# Antibody edits against a Frankia TusA family protein

The target is a TusA family sulfurtransferase from an unclassified Frankia, possibly just one domain of the protein. The site is a mainly helical surface, where exposed hydrophobic side chains lie among arginines and acidic residues, with a cysteine-bearing loop alongside.

Target sequence: MTPSDAGTSAADHSGHDDRAAGHTDHTGHGAAWDGSQLTVDARGHRCPLPVIELARRIREVDVNADLQLWADDPAAAYDIPAWCRMRANTLVATRELASGGTAYLVRRCS

The starting antibody Fv: VH: QVQLQQPGTELVNPGASLKMSCKTSGYSFTDSYLHWVKQTPGQGLEWIGAIAPGKGKTSYSQKFKGKATLTTDTSSSTAYMQLSSLTSEDSAVYYCARWEFFSFGYWGQGTSVTVSS VL: QIVLTQSPSSLAVSVGEKVTLSCKSSQSLYYEELDQNFLAWYQQKSGRSPKLLLHWASNRESGVPDRFTGSGSGTDFTLTISSVKAEDLAVYYCQQSFNGDTTFGGGTKLEIK

Residues are numbered sequentially along each chain, not by an antibody scheme. All structures and binding effects here are computed predictions, with no experimental measurement behind them. Each round edits the incumbent, the best design so far, and is compared with it.

## Round 1: light-chain E33Q/L34F/F98I/D101E

Predicted affinity falls sharply with E33Q/L34F in CDR-L1 and F98I/D101E in CDR-L3. In the incumbent, light-chain Glu33 lies against target Ile52 and Arg56 and has a backbone-mediated hydrogen bond with Arg59. Light-chain Leu34 packs on target Ile52 and Trp83, Phe98 grazes target Pro48, and Asp101 pairs with target Arg46. The variant has no reliable pose, and no single edit can be blamed.

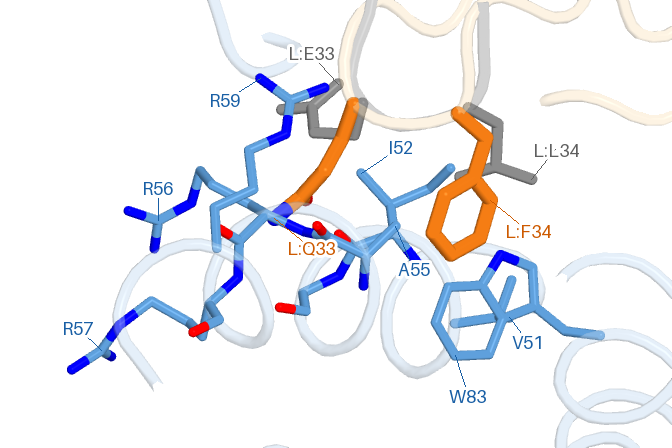
Light-chain E33Q/L34F laid onto the earlier pose near target Ile52, Arg56, Arg59 and Trp83, with old side chains gray, new ones orange and target residues blue. In every panel, a dashed line is a polar contact in that particular model; the description keeps to bonds found in a majority of the models.

## Round 2: heavy-chain F101D

The predicted effect of F101D, in CDR-H3, is negative. The phenylalanine covers target Ala82, Trp83 and Met86, and the aspartate variant cannot be placed with confidence. In this background, a small charged group probably fails to make up for the lost hydrophobic cover.

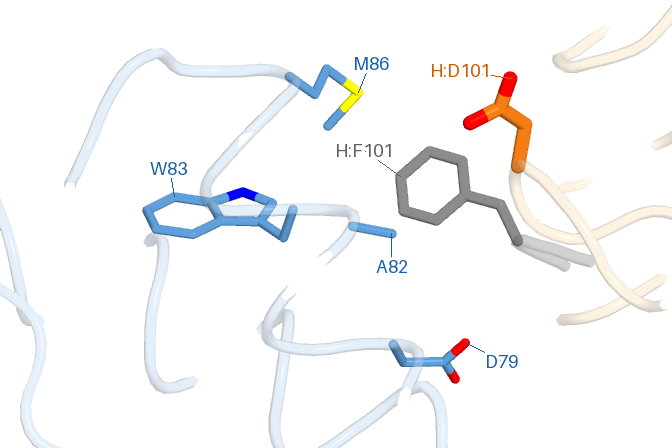
Heavy-chain F101D with target Asp79, Ala82, Trp83 and Met86.

## Round 3: light-chain N99D

With N99D in CDR-L3, predicted affinity holds steady, and the incumbent stays. Amide and acid alike only brush target Cys47 and Pro48. Elsewhere, heavy-chain Trp99 loses its hydrogen bond to target Asp79, at no evident net cost.

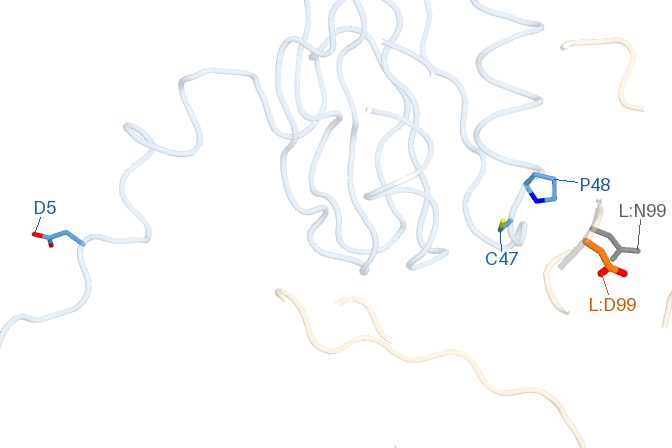
Light-chain N99D beside target Cys47 and Pro48.

## Round 4: heavy-chain K57V

K57V, in CDR-H2, has a neutral predicted effect and is not kept. Valine rests on target Pro74 as lysine does, suggesting that a hydrocarbon surface suffices there. A salt bridge also appears between heavy-chain Glu100 and target Arg85, without an overall gain.

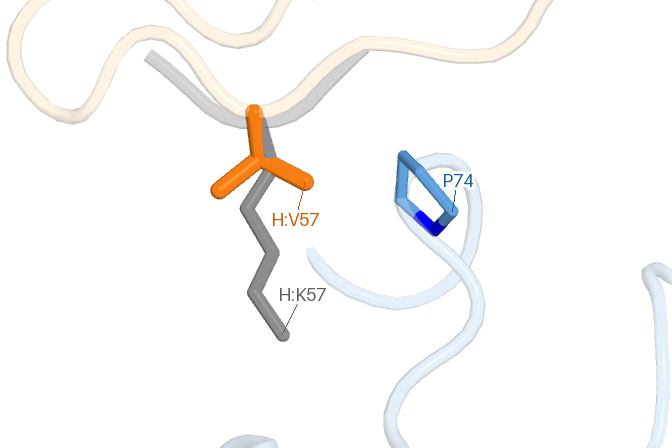
Heavy-chain K57V at target Pro74, with the old binder laid onto the new pose.

## Round 5: heavy-chain K57N, light-chain L34G/F98L

Combining K57N with L34G/F98L makes predicted affinity fall steeply. No dependable pose emerges. Glycine removes the light-chain side chain that meets target Ile52 and Trp83, a plausible cost. However, the edits at the residues touching target Pro74 and Pro48 may also contribute.

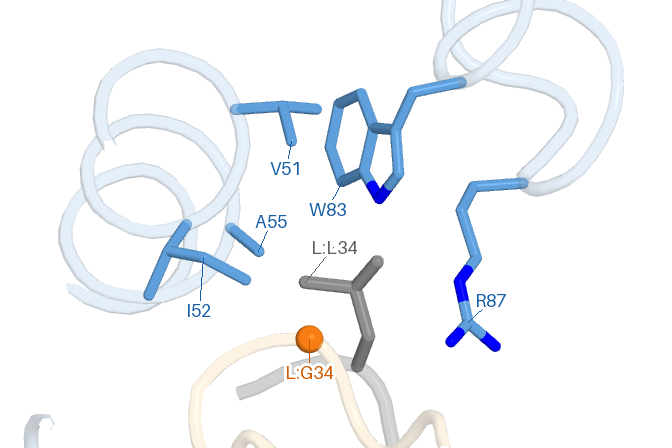
Light-chain L34G laid onto the earlier pose near target Ile52 and Trp83.

## Round 6: heavy-chain S32L/W99M, light-chain L34I

For S32L/W99M with L34I, the predicted effect is strongly negative. Heavy-chain Ser32, in CDR-H1, scarcely reaches target Tyr78, but Trp99 in CDR-H3 donates a hydrogen bond to target Asp79 that methionine cannot supply. Isoleucine also moves the branch point of the light-chain residue facing target Ile52 and Trp83. With the pose uncertain, these possible causes cannot be separated.

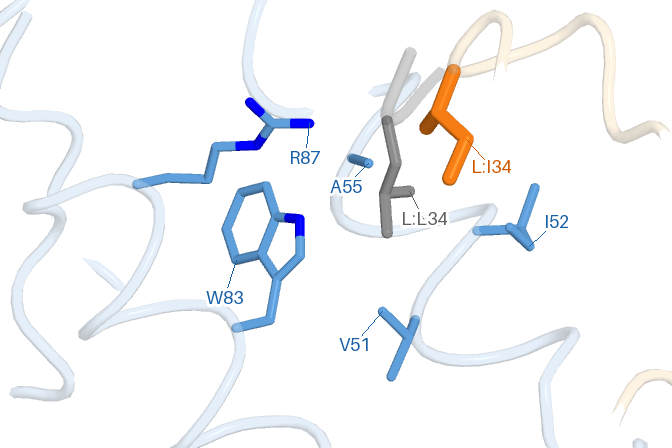
Light-chain L34I with target Val51, Ile52 and Trp83.

## Round 7: heavy-chain G54A, light-chain F98Y/N99D

Predicted affinity rises sharply with G54A and F98Y/N99D, and this variant becomes the incumbent. Heavy-chain Ala54, in CDR-H2, brushes target Tyr78, where glycine had no steady contact. Light-chain Tyr98 and Asp99 lightly touch target Cys47 and Pro48, while neighboring Gly100 gains a backbone hydrogen bond to target Arg46.

Such small contact changes hardly explain the gain, though the loops may be better seated. N99D was neutral alone, so the other edits or the combination presumably matter.

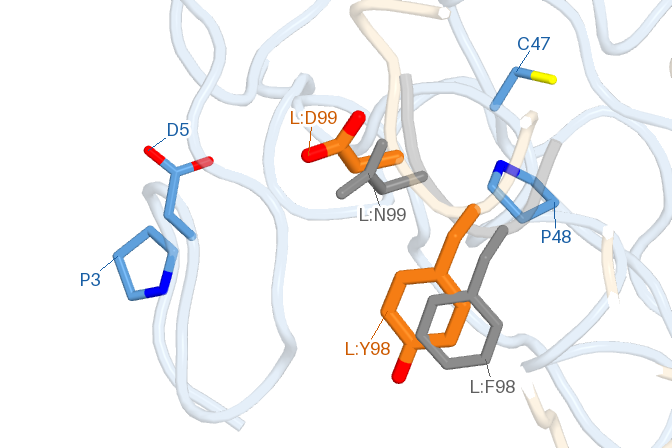
Light-chain F98Y/N99D beside target Cys47 and Pro48.

## Round 8: heavy-chain S32M/Y33L, light-chain D101Y

S32M/Y33L with D101Y leaves predicted affinity about level, so the incumbent stands. In CDR-H1, Met32 stays marginal to target Tyr78, and Leu33 keeps the tyrosine's contacts with target Ala75 and Tyr78 but loses Pro74. Light-chain Tyr101 packs against target Arg46 in place of the salt bridge.

Heavy-chain Ser59 gains a hydrogen bond to that arginine, while heavy-chain Phe102 leaves target Cys47. Gains and losses may simply cancel.

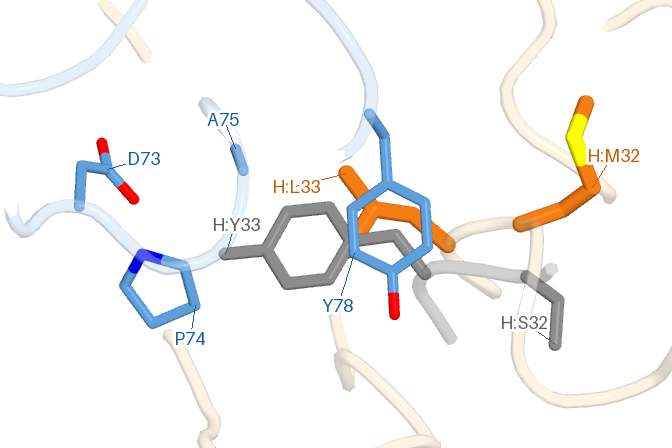
Heavy-chain S32M/Y33L with target Pro74, Ala75 and Tyr78.

## Round 9: light-chain L34M

The predicted effect of L34M is positive, and the edit is carried forward. By now the incumbent's leucine touches target Val51, Ile52 and Trp83, and its backbone hydrogen-bonds to Arg87. Methionine keeps these contacts except Val51 and adds target Met86. Its longer, unbranched chain probably follows this hydrophobic surface better.

Heavy-chain Phe101 also gains packing on target Asp79 and Trp83, although light-chain Phe38 loses target Pro48.

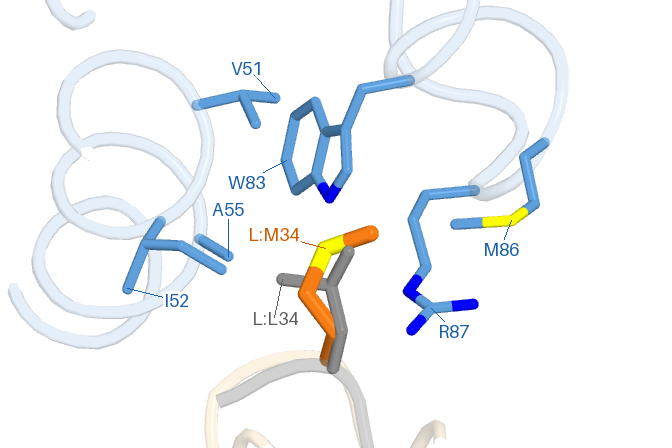
Light-chain L34M among target Val51, Ile52, Trp83, Met86 and Arg87.

## Round 10: light-chain Y31V

Y31V, in CDR-L1, brings a large fall in predicted affinity. The tyrosine lies across target Pro48 and Ile52, and with valine the complex has no trustworthy pose. Aromatic rings stack well on proline, and valine is probably too short to span both residues.

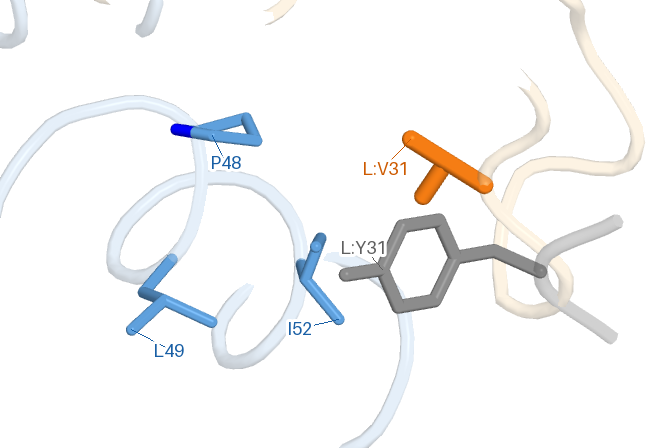
Light-chain Y31V with target Pro48, Leu49 and Ile52.

## Round 11: light-chain T102F

Predicted affinity falls with T102F in CDR-L3. The threonine has no lasting target contact, whereas phenylalanine reaches target Cys47, and light-chain Phe38 regains target Pro48. However, heavy-chain Phe101 loses its packing on target Asp79, Trp83 and Met86. The local gain seems to come at a greater cost across the interface.

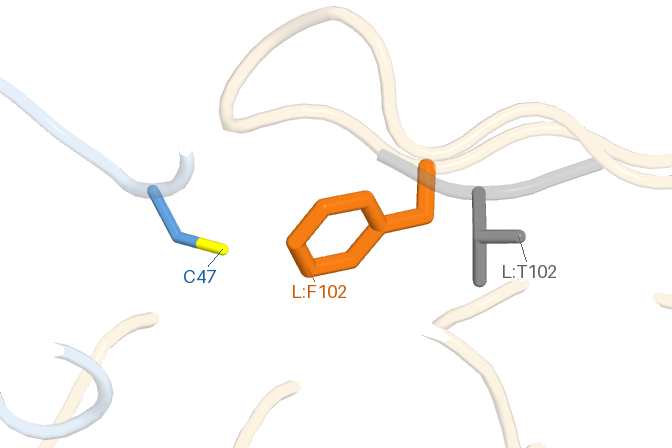
Light-chain T102F next to target Cys47.

## Round 12: heavy-chain P53A/F101D, light-chain Q36K/T102F

Together, P53A/F101D and Q36K/T102F have a positive predicted effect, giving a new incumbent. Heavy-chain Asp101 trades hydrophobic packing for a salt bridge to target Arg85, and adjacent Phe102 takes up the vacated target Ala82 and Trp83. Heavy-chain Trp99 and Phe102 leave target Cys47, which light-chain Phe102 now covers.

Heavy-chain Ala53, in CDR-H2, skims target Tyr78 as proline did, and light-chain Lys36, in CDR-L1, just reaches target Met86. Light-chain Phe38 regains target Pro48, while heavy-chain Thr30 loses a backbone hydrogen bond to target Tyr78.

F101D and T102F were each unfavorable alone, in earlier backgrounds. The exchange of contacts suggests that they complement one another, but this round does not isolate the pair.

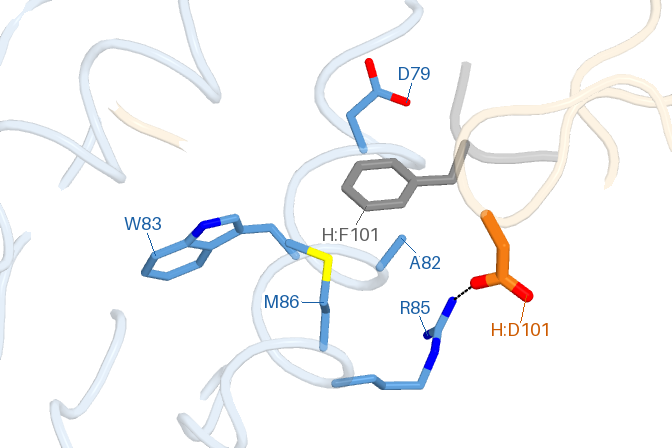
Heavy-chain F101D with target Ala82, Trp83, Arg85 and Met86.

## Round 13: heavy-chain D101Y

Predicted affinity falls when D101Y returns a ring to this CDR-H3 position. Tyrosine packs on target Ala82 but gives up the Arg85 salt bridge. Heavy-chain Phe102 shifts from target Ala82 and Trp83 toward Cys47 and Pro48, heavy-chain Trp99 returns to Cys47, and light-chain Met34 loses its backbone bond to target Arg87. The rearranged interface appears to prefer the acid.

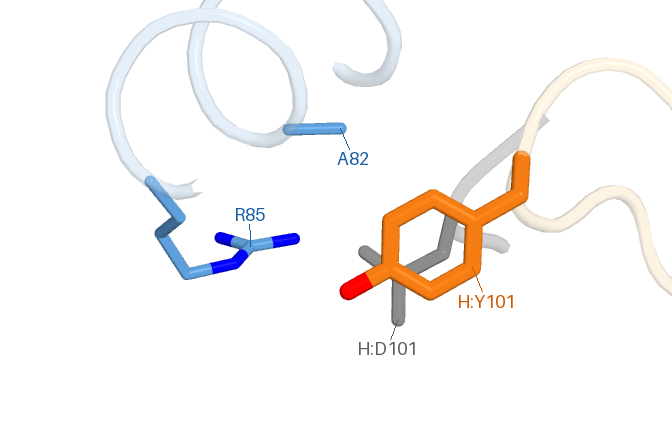
Heavy-chain D101Y with target Ala82 and Arg85.

## Round 14: light-chain G100D

G100D, in CDR-L3, has a strongly negative predicted effect. Aspartate keeps the backbone hydrogen bond to target Arg46 and adds packing and a salt bridge there. Yet glycine's backbone-to-backbone bond with target Cys47 disappears, as does the packing of light-chain Phe102 on that cysteine. Glycine probably permits a close approach or loop conformation worth more than the added charge pair.

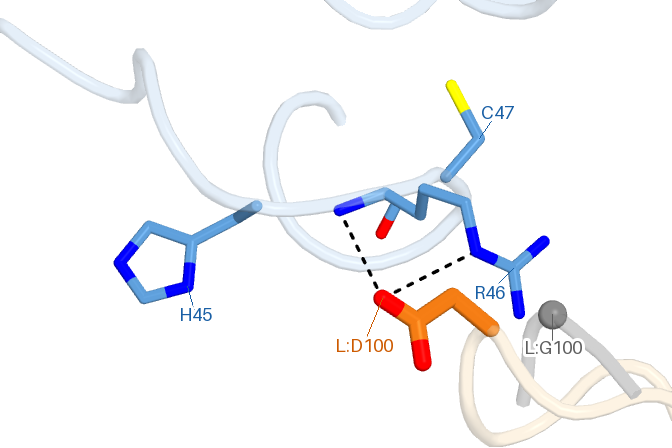
Light-chain G100D beside target His45, Arg46 and Cys47.

## Round 15: heavy-chain F102A

With F102A in CDR-H3, predicted affinity falls a long way. The ring packs against target Val51, Asp79, Ala82 and Trp83, while alanine makes no steady contact. The salt bridge from heavy-chain Asp101 to target Arg85 goes too, suggesting that the ring both fills a hydrophobic space and positions its neighbor.

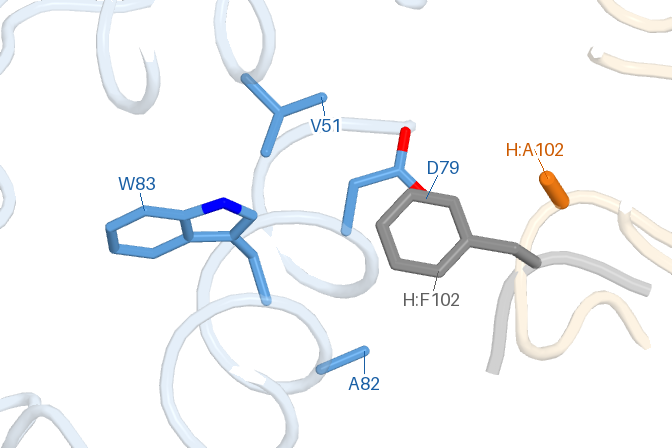
Heavy-chain F102A with target Val51, Asp79, Ala82 and Trp83.

## The final design

The best design comes from round 12 and carries heavy-chain P53A/G54A/F101D and light-chain L34M/Q36K/F98Y/N99D/T102F. Its predicted affinity is far above that of the start, and its interface is modelled with confidence.

Final sequences: VH: QVQLQQPGTELVNPGASLKMSCKTSGYSFTDSYLHWVKQTPGQGLEWIGAIAAAKGKTSYSQKFKGKATLTTDTSSSTAYMQLSSLTSEDSAVYYCARWEDFSFGYWGQGTSVTVSS VL: QIVLTQSPSSLAVSVGEKVTLSCKSSQSLYYEEMDKNFLAWYQQKSGRSPKLLLHWASNRESGVPDRFTGSGSGTDFTLTISSVKAEDLAVYYCQQSYDGDFTFGGGTKLEIK

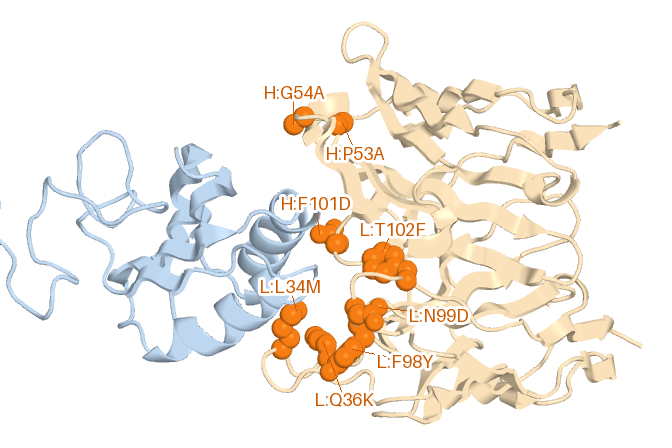
The whole final complex, with the target pale blue, the binder pale orange and side chains that differ from the start as orange spheres.

## What this target wants

The predictions favor hydrophobic cover of target Pro48, Val51, Ile52 and Trp83. That means large aromatics at light-chain 31 and heavy-chain 102, and a flexible methionine at light-chain 34. They also favor glycine at light-chain 100, whose backbone meets target Arg46 and Cys47. Aspartate at heavy-chain 101, facing target Arg85, and phenylalanine at light-chain 102, on target Cys47, are favored only in the final combination.

The model retains hydrogen bonding from heavy-chain Trp99 to target Asp79 and a salt bridge from heavy-chain Lys55 to target Glu96, though neither position was edited alone. Heavy-chain 57 looks more tolerant, as do heavy-chain 33 and light-chain 101 within the combination that left predicted affinity level.

The predictions argue against shrinking the anchoring aromatics, or adding a local contact that displaces backbone bonds or packing elsewhere.